Student: The target is a DUF4926 domain-containing protein from Kocuria: MTAAEKWMTDLSQIQPGDRLEIWDEFYESCIGTVGQVSHPLGVLWVLEAGTGVRRLFSFEDCRLRPAPLALAA

The starting design is a 93-residue minibinder: MSLEDLSLKQRRNLLLGFKKIFRDLYKNGLISAEILKDADSFIDAAIEAIDKNPEVYSPKNFATDAEVLAYKAKKYDSNGKFSLDEAIEKYAQ

This is the structural model for those sequences.
């Protein structure tokens, strides 16, 4: 397991533009780019890769990590 | 009725209802103005998705977003009066 595969424990570092892999109970995984983050509200939204859809996540209901590197062809 | 079963009109109206719910939480001193402003911003983004990209903003995507909003509303409502089922009945017209 590389460092990119560990779940983030300090979510204060999340910034708009970060590329994350996000897991919650409604989806197996979501890879996307952070659009906005609110620490007071405890949520973020990402622009899901491939679809361009805005997805809203609560910090308390999901696990996040840097998105995995693209697979070699 | 299930969140995924709502029409686009009902989903939009429920989101507007969430804006009122968070405003009422603010008026009751249960959330800060900063939290209200952020909640409004996130809700407005979901409304815009319905208005401009309804074919991309799926029923499941809406349901997940609505459940996040409901979780936050329930958490902030220390009086325990918030109910997602009641919010759907009242606002998802």

How does it sit?

Tutor: Every structure and binding outcome here comes from computation, not experiment. The binder's second helix sets Phe42 against the target's strands, among Val43, Leu44, Trp45 and Leu56. Its third helix runs across target Leu56 and reaches target Glu60. Each mutant is made from and compared with the incumbent, the best design so far.

Student: What do Y71R and K72S do?

Tutor: The ranking hardly moves. Binder position 71 trades a hydrogen bond to target Glu60 for a salt bridge with neighboring Asp61, while Ser72 loses lysine's hydrogen bonds to target Leu41 and Ser58. Gain and loss may cancel.

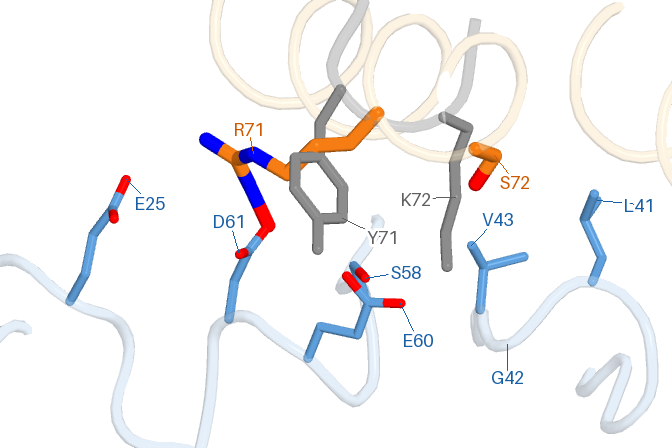
Y71R and K72S near target Leu41, Ser58, Glu60 and Asp61, with old side chains gray, new ones orange and target residues blue. In every panel, a dashed line is a polar contact in that particular model; the text goes by what most predictions agree on, which may be fewer bonds.

Student: And D38L with E67Q?

Tutor: That mutant ranks lower. Binder Asp38 normally hydrogen-bonds to target Ser38, and Glu67 rests on target Phe26. Leucine's side chain cannot make that bond, but the mutant has no reliable placement, so the cause is uncertain.

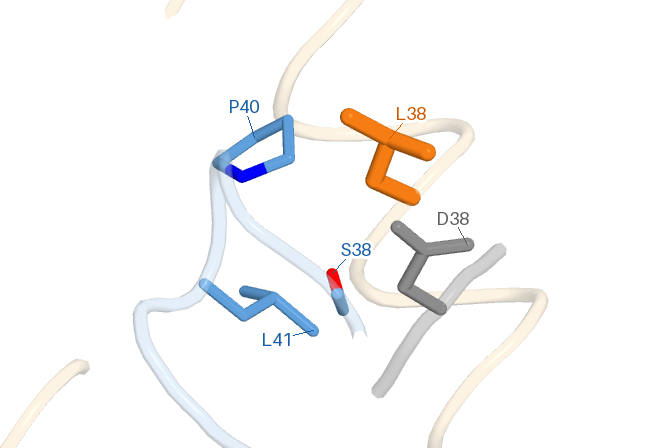
D38L beside target Ser38, Pro40 and Leu41.

Student: What about A45V and L69F?

Tutor: The modelled interaction gets far stronger, making this the incumbent. Where the old residues offer little contact, Val45 meets target Trp45 and Phe69 meets target Leu56. Burying more hydrophobic surface probably helps, though neither replacement can be credited alone.

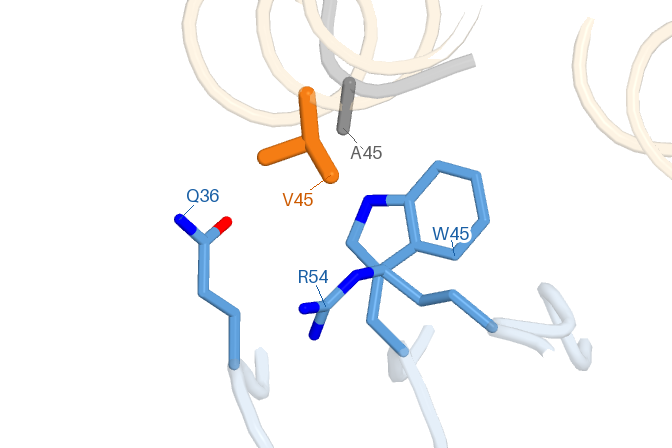
A45V among target Gln36, Trp45 and Arg54.

Student: Y71I and K72W?

Tutor: They come out far behind in the prediction. Ile71 loses tyrosine's hydrogen bond to target Glu60. Trp72 still touches target Leu41 and Val43, but gives up lysine's hydrogen bonds and its salt bridge to Glu60. Hydrophobic bulk seems a poor substitute for these polar links.

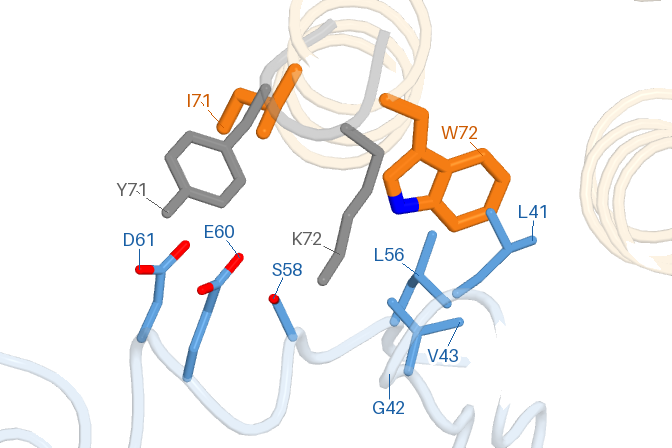
Y71I and K72W near target Leu41, Val43 and Glu60.

Student: How do L25Y and D65V fare?

Tutor: They rank about level with the incumbent. Binder position 25 makes no lasting target contact either way. Val65 loses aspartate's hydrogen bond to the target's Leu56 backbone but still lies against Trp45 and Leu56, suggesting that bond is dispensable.

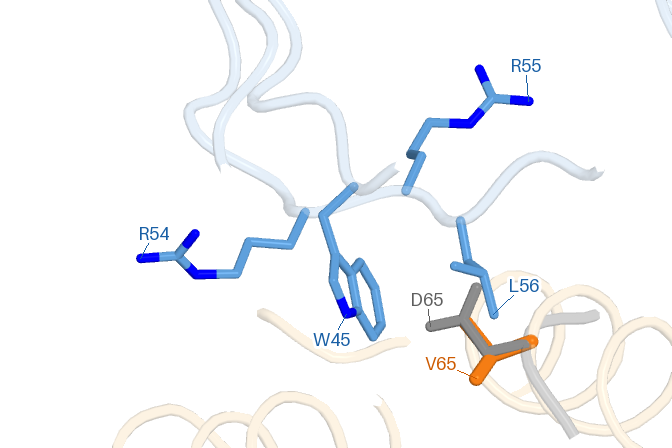
D65V beside target Trp45 and Leu56.

Student: D38E with F42M?

Tutor: The prediction is essentially unchanged. Glu38 preserves the hydrogen bond to target Ser38, and flexible, nonpolar Met42 covers most of phenylalanine's site, missing target Leu56. Neither is carried forward.

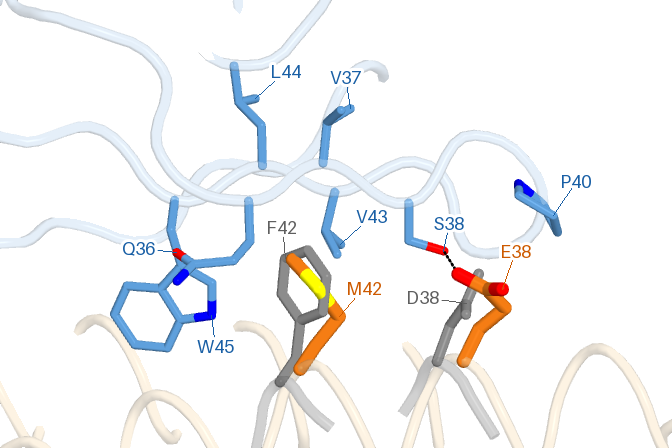
D38E and F42M near target Ser38, Val43 and Trp45.

Student: What happens with A49Q and Y71K?

Tutor: This mutant ranks higher and becomes the incumbent. Gln49 reaches farther than alanine, hydrogen-bonding to the backbone of target Arg54. Lys71 exchanges tyrosine's bond to target Glu60 for a salt bridge with target Asp61, a sensible match for this acidic loop. Either could supply the gain.

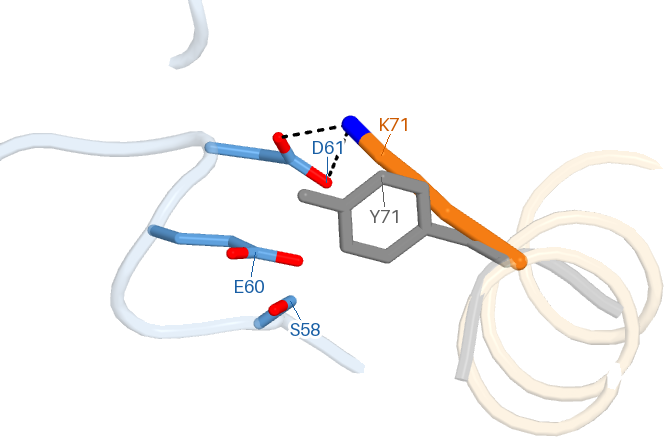
Y71K with target Ser58, Glu60 and Asp61.

Student: And V45I with F69S?

Tutor: The modelled interaction gets much weaker. Ile45 still touches target Trp45, but small, polar Ser69 abandons phenylalanine's contact with target Leu56. Lost hydrophobic cover is the likelier cause, and hydrogen bonds from binder Phe42 and Asp65 vanish too.

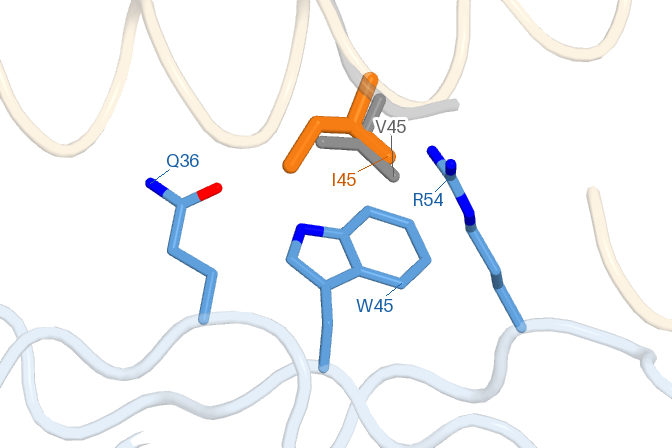
V45I among target Gln36, Trp45 and Arg54.

Student: F42M and D65T?

Tutor: They roughly tie with the incumbent. Met42 again fills most of the ring's place, while Thr65 retains packing against target Trp45 and Leu56 without aspartate's hydrogen bond.

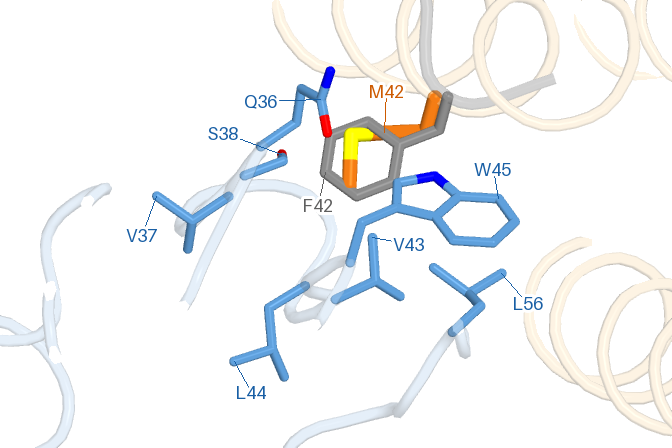
F42M near target Val43, Trp45 and Leu56.

Student: How about F42Y and A46N?

Tutor: That pair is computed to be very unfavorable. Tyr42 gains hydrogen bonds to the target backbone at Val37 and Ser38 but loses the backbone bond with target Trp45. Asn46 touches that tryptophan, as alanine does. Added polarity may suit this largely hydrophobic patch poorly.

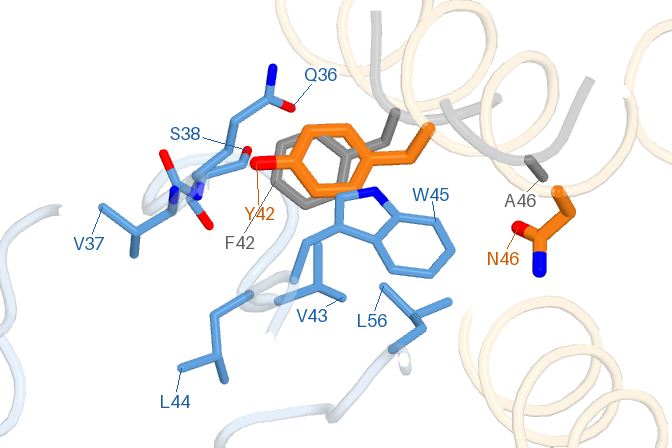
F42Y and A46N near target Val37, Ser38 and Trp45.

Student: A39T with Q49R?

Tutor: The ranking holds about steady, so the incumbent stays. Thr39, like alanine, only grazes target Leu41. Arg49 reproduces glutamine's packing on target Arg54 and the hydrogen bond to its backbone.

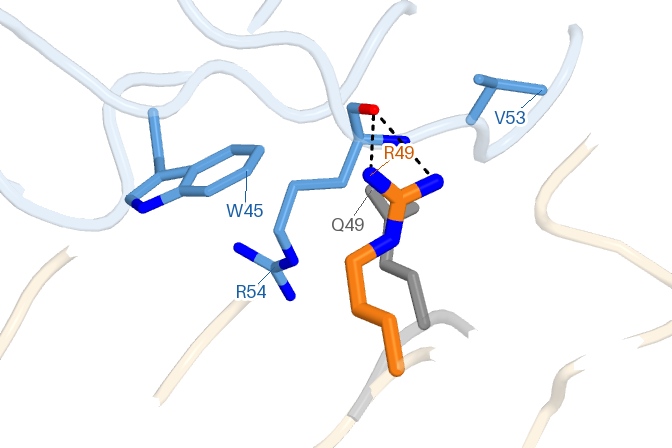
Q49R beside target Trp45, Val53 and Arg54.

Student: What of F42Y with K72V?

Tutor: It ranks far lower. Tyr42 again trades the bond with target Trp45 for others along the target backbone. Val72 touches target Leu41 but loses all of lysine's polar links. Both tyrosine mutants fare badly, which casts suspicion on the hydroxyl, though neither isolates it.

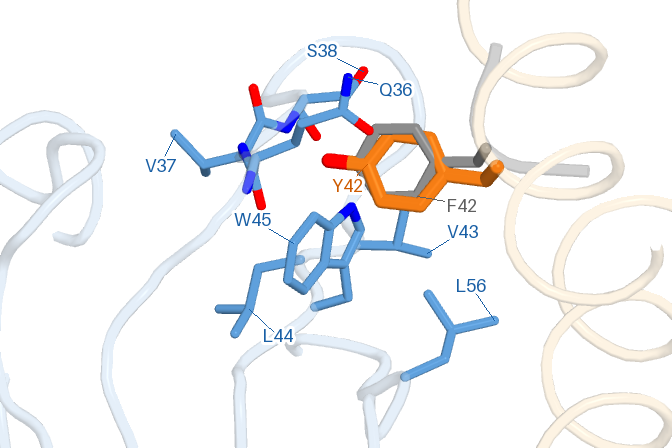
F42Y among target Gln36, Val37, Ser38 and Trp45.

Student: N53S and V56I?

Tutor: These loop replacements come out ahead in the prediction and are kept. Binder position 53 has no stable target contact before or after, and Ile56 rests on target Val53 just as valine does. The larger side chain might fit more snugly, but the contacts don't explain the gain.

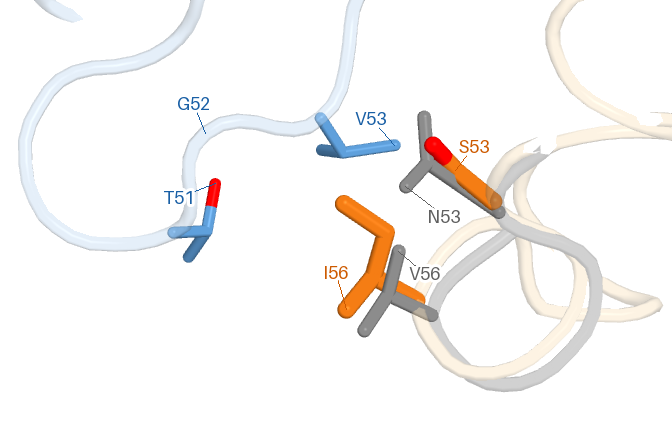
N53S and V56I near target Thr51, Gly52 and Val53.

Student: What do A39R and Q49E do?

Tutor: They weaken the modelled interaction greatly. Arg39 packs more fully against target Leu41, and Glu49 forms a salt bridge with target Arg54 but loses the bond to its backbone. Glutamine and arginine can donate a side-chain hydrogen bond, whereas charged glutamate cannot, which may matter. Binder Ile35, Phe42 and Ala46 also lose contacts.

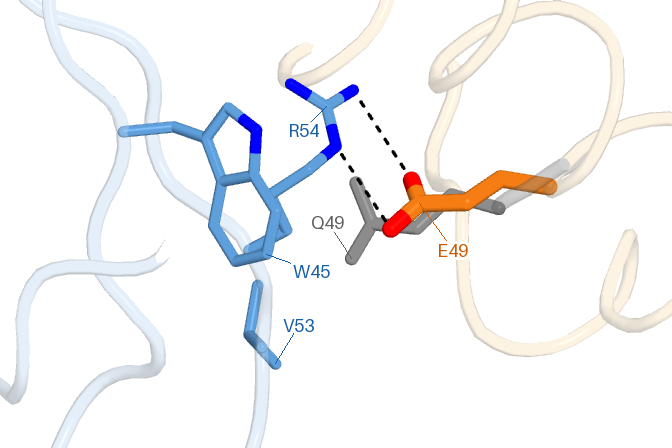
Q49E beside target Trp45, Val53 and Arg54.

Student: K72F with Y76E?

Tutor: This one falls behind in the prediction. Phe72 retains packing on target Leu41 without lysine's hydrogen bonds or salt bridge, and Glu76 loses tyrosine's contact with that leucine. Both losses plausibly contribute.

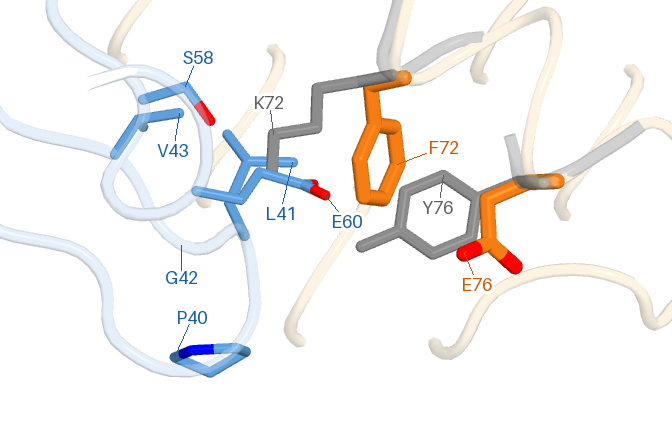
K72F and Y76E near target Leu41, Ser58 and Glu60.

Student: And F42M with V45I?

Tutor: There is little predicted difference. Met42 keeps most of phenylalanine's contacts, and Ile45 adds target Gln36 while staying on target Trp45. Isoleucine's acceptability here points to F69S as the earlier problem.

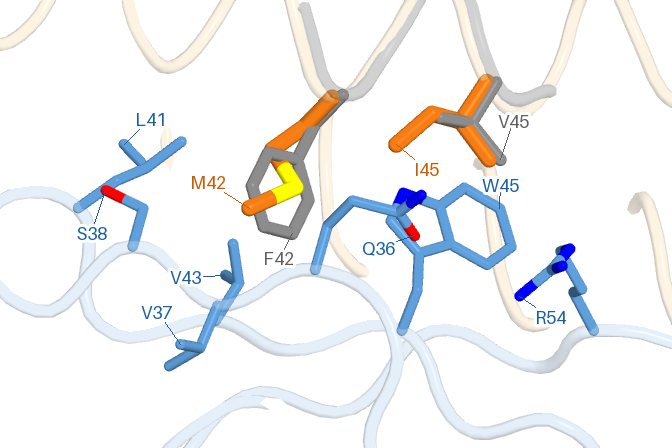
F42M and V45I among target Gln36, Val43 and Trp45.

Student: I35L and D65N?

Tutor: Together they are computed to be unfavorable. Asn65 keeps aspartate's contacts, whereas binder position 35 moves from target Pro40 to Leu41. Binder Ile56 and Tyr76 lose their packing, so a subtle shift in fit may be responsible.

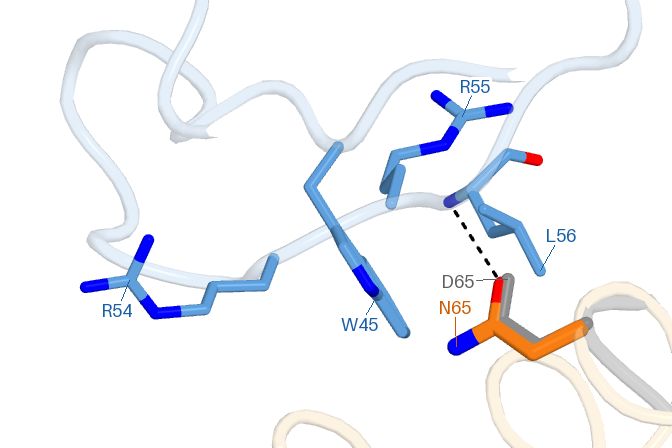
D65N beside target Trp45, Arg54 and Leu56.

Student: How do K20E and V45L fare?

Tutor: They rank lower. Binder position 20 stays out of steady contact, while Leu45 keeps target Trp45 and adds packing and a backbone hydrogen bond with target Arg54. Those contacts don't account for the drop; leucine's shape or the charge reversal might.

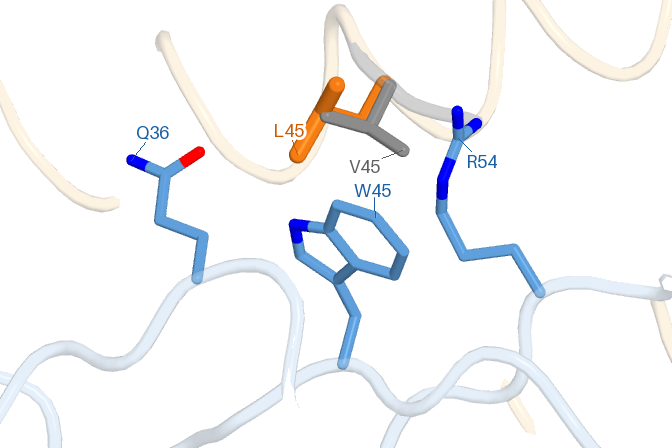
V45L among target Gln36, Trp45 and Arg54.

Student: Which design leads overall?

Tutor: The one carrying A45V, A49Q, N53S, V56I, L69F and Y71K, which ranks far above the start and has a confidently predicted interface: MSLEDLSLKQRRNLLLGFKKIFRDLYKNGLISAEILKDADSFIDVAIEQIDKSPEIYSPKNFATDAEVFAKKAKKYDSNGKFSLDEAIEKYAQ

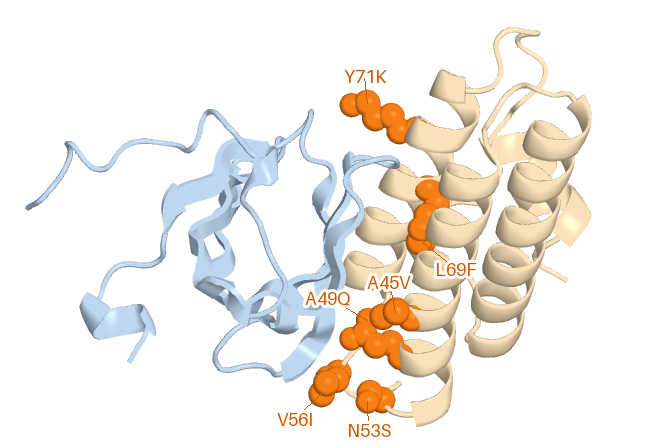
The final complex, with the target pale blue, the binder pale orange and side chains differing from the start as orange spheres.

Student: So what does this target want from a binder?

Tutor: The predictions favor a hydrophobic center over target Trp45 and Leu56: phenylalanine or methionine at binder position 42, valine or perhaps isoleucine at 45, and phenylalanine at 69. Around it they favor a long hydrogen-bond donor at 49 for the target's Arg54 backbone, lysines at 71 and 72 facing target Asp61 and Glu60, Ile56 against target Val53, and Tyr76 against target Leu41. Binder position 65 tolerates valine or threonine.

Since the replacements come in pairs, the warnings are inferences: avoid tyrosine at 42, a small polar residue at 69, glutamate at 49 and hydrophobic residues at 72. An added hydrogen bond or salt bridge does not guarantee stronger predicted binding.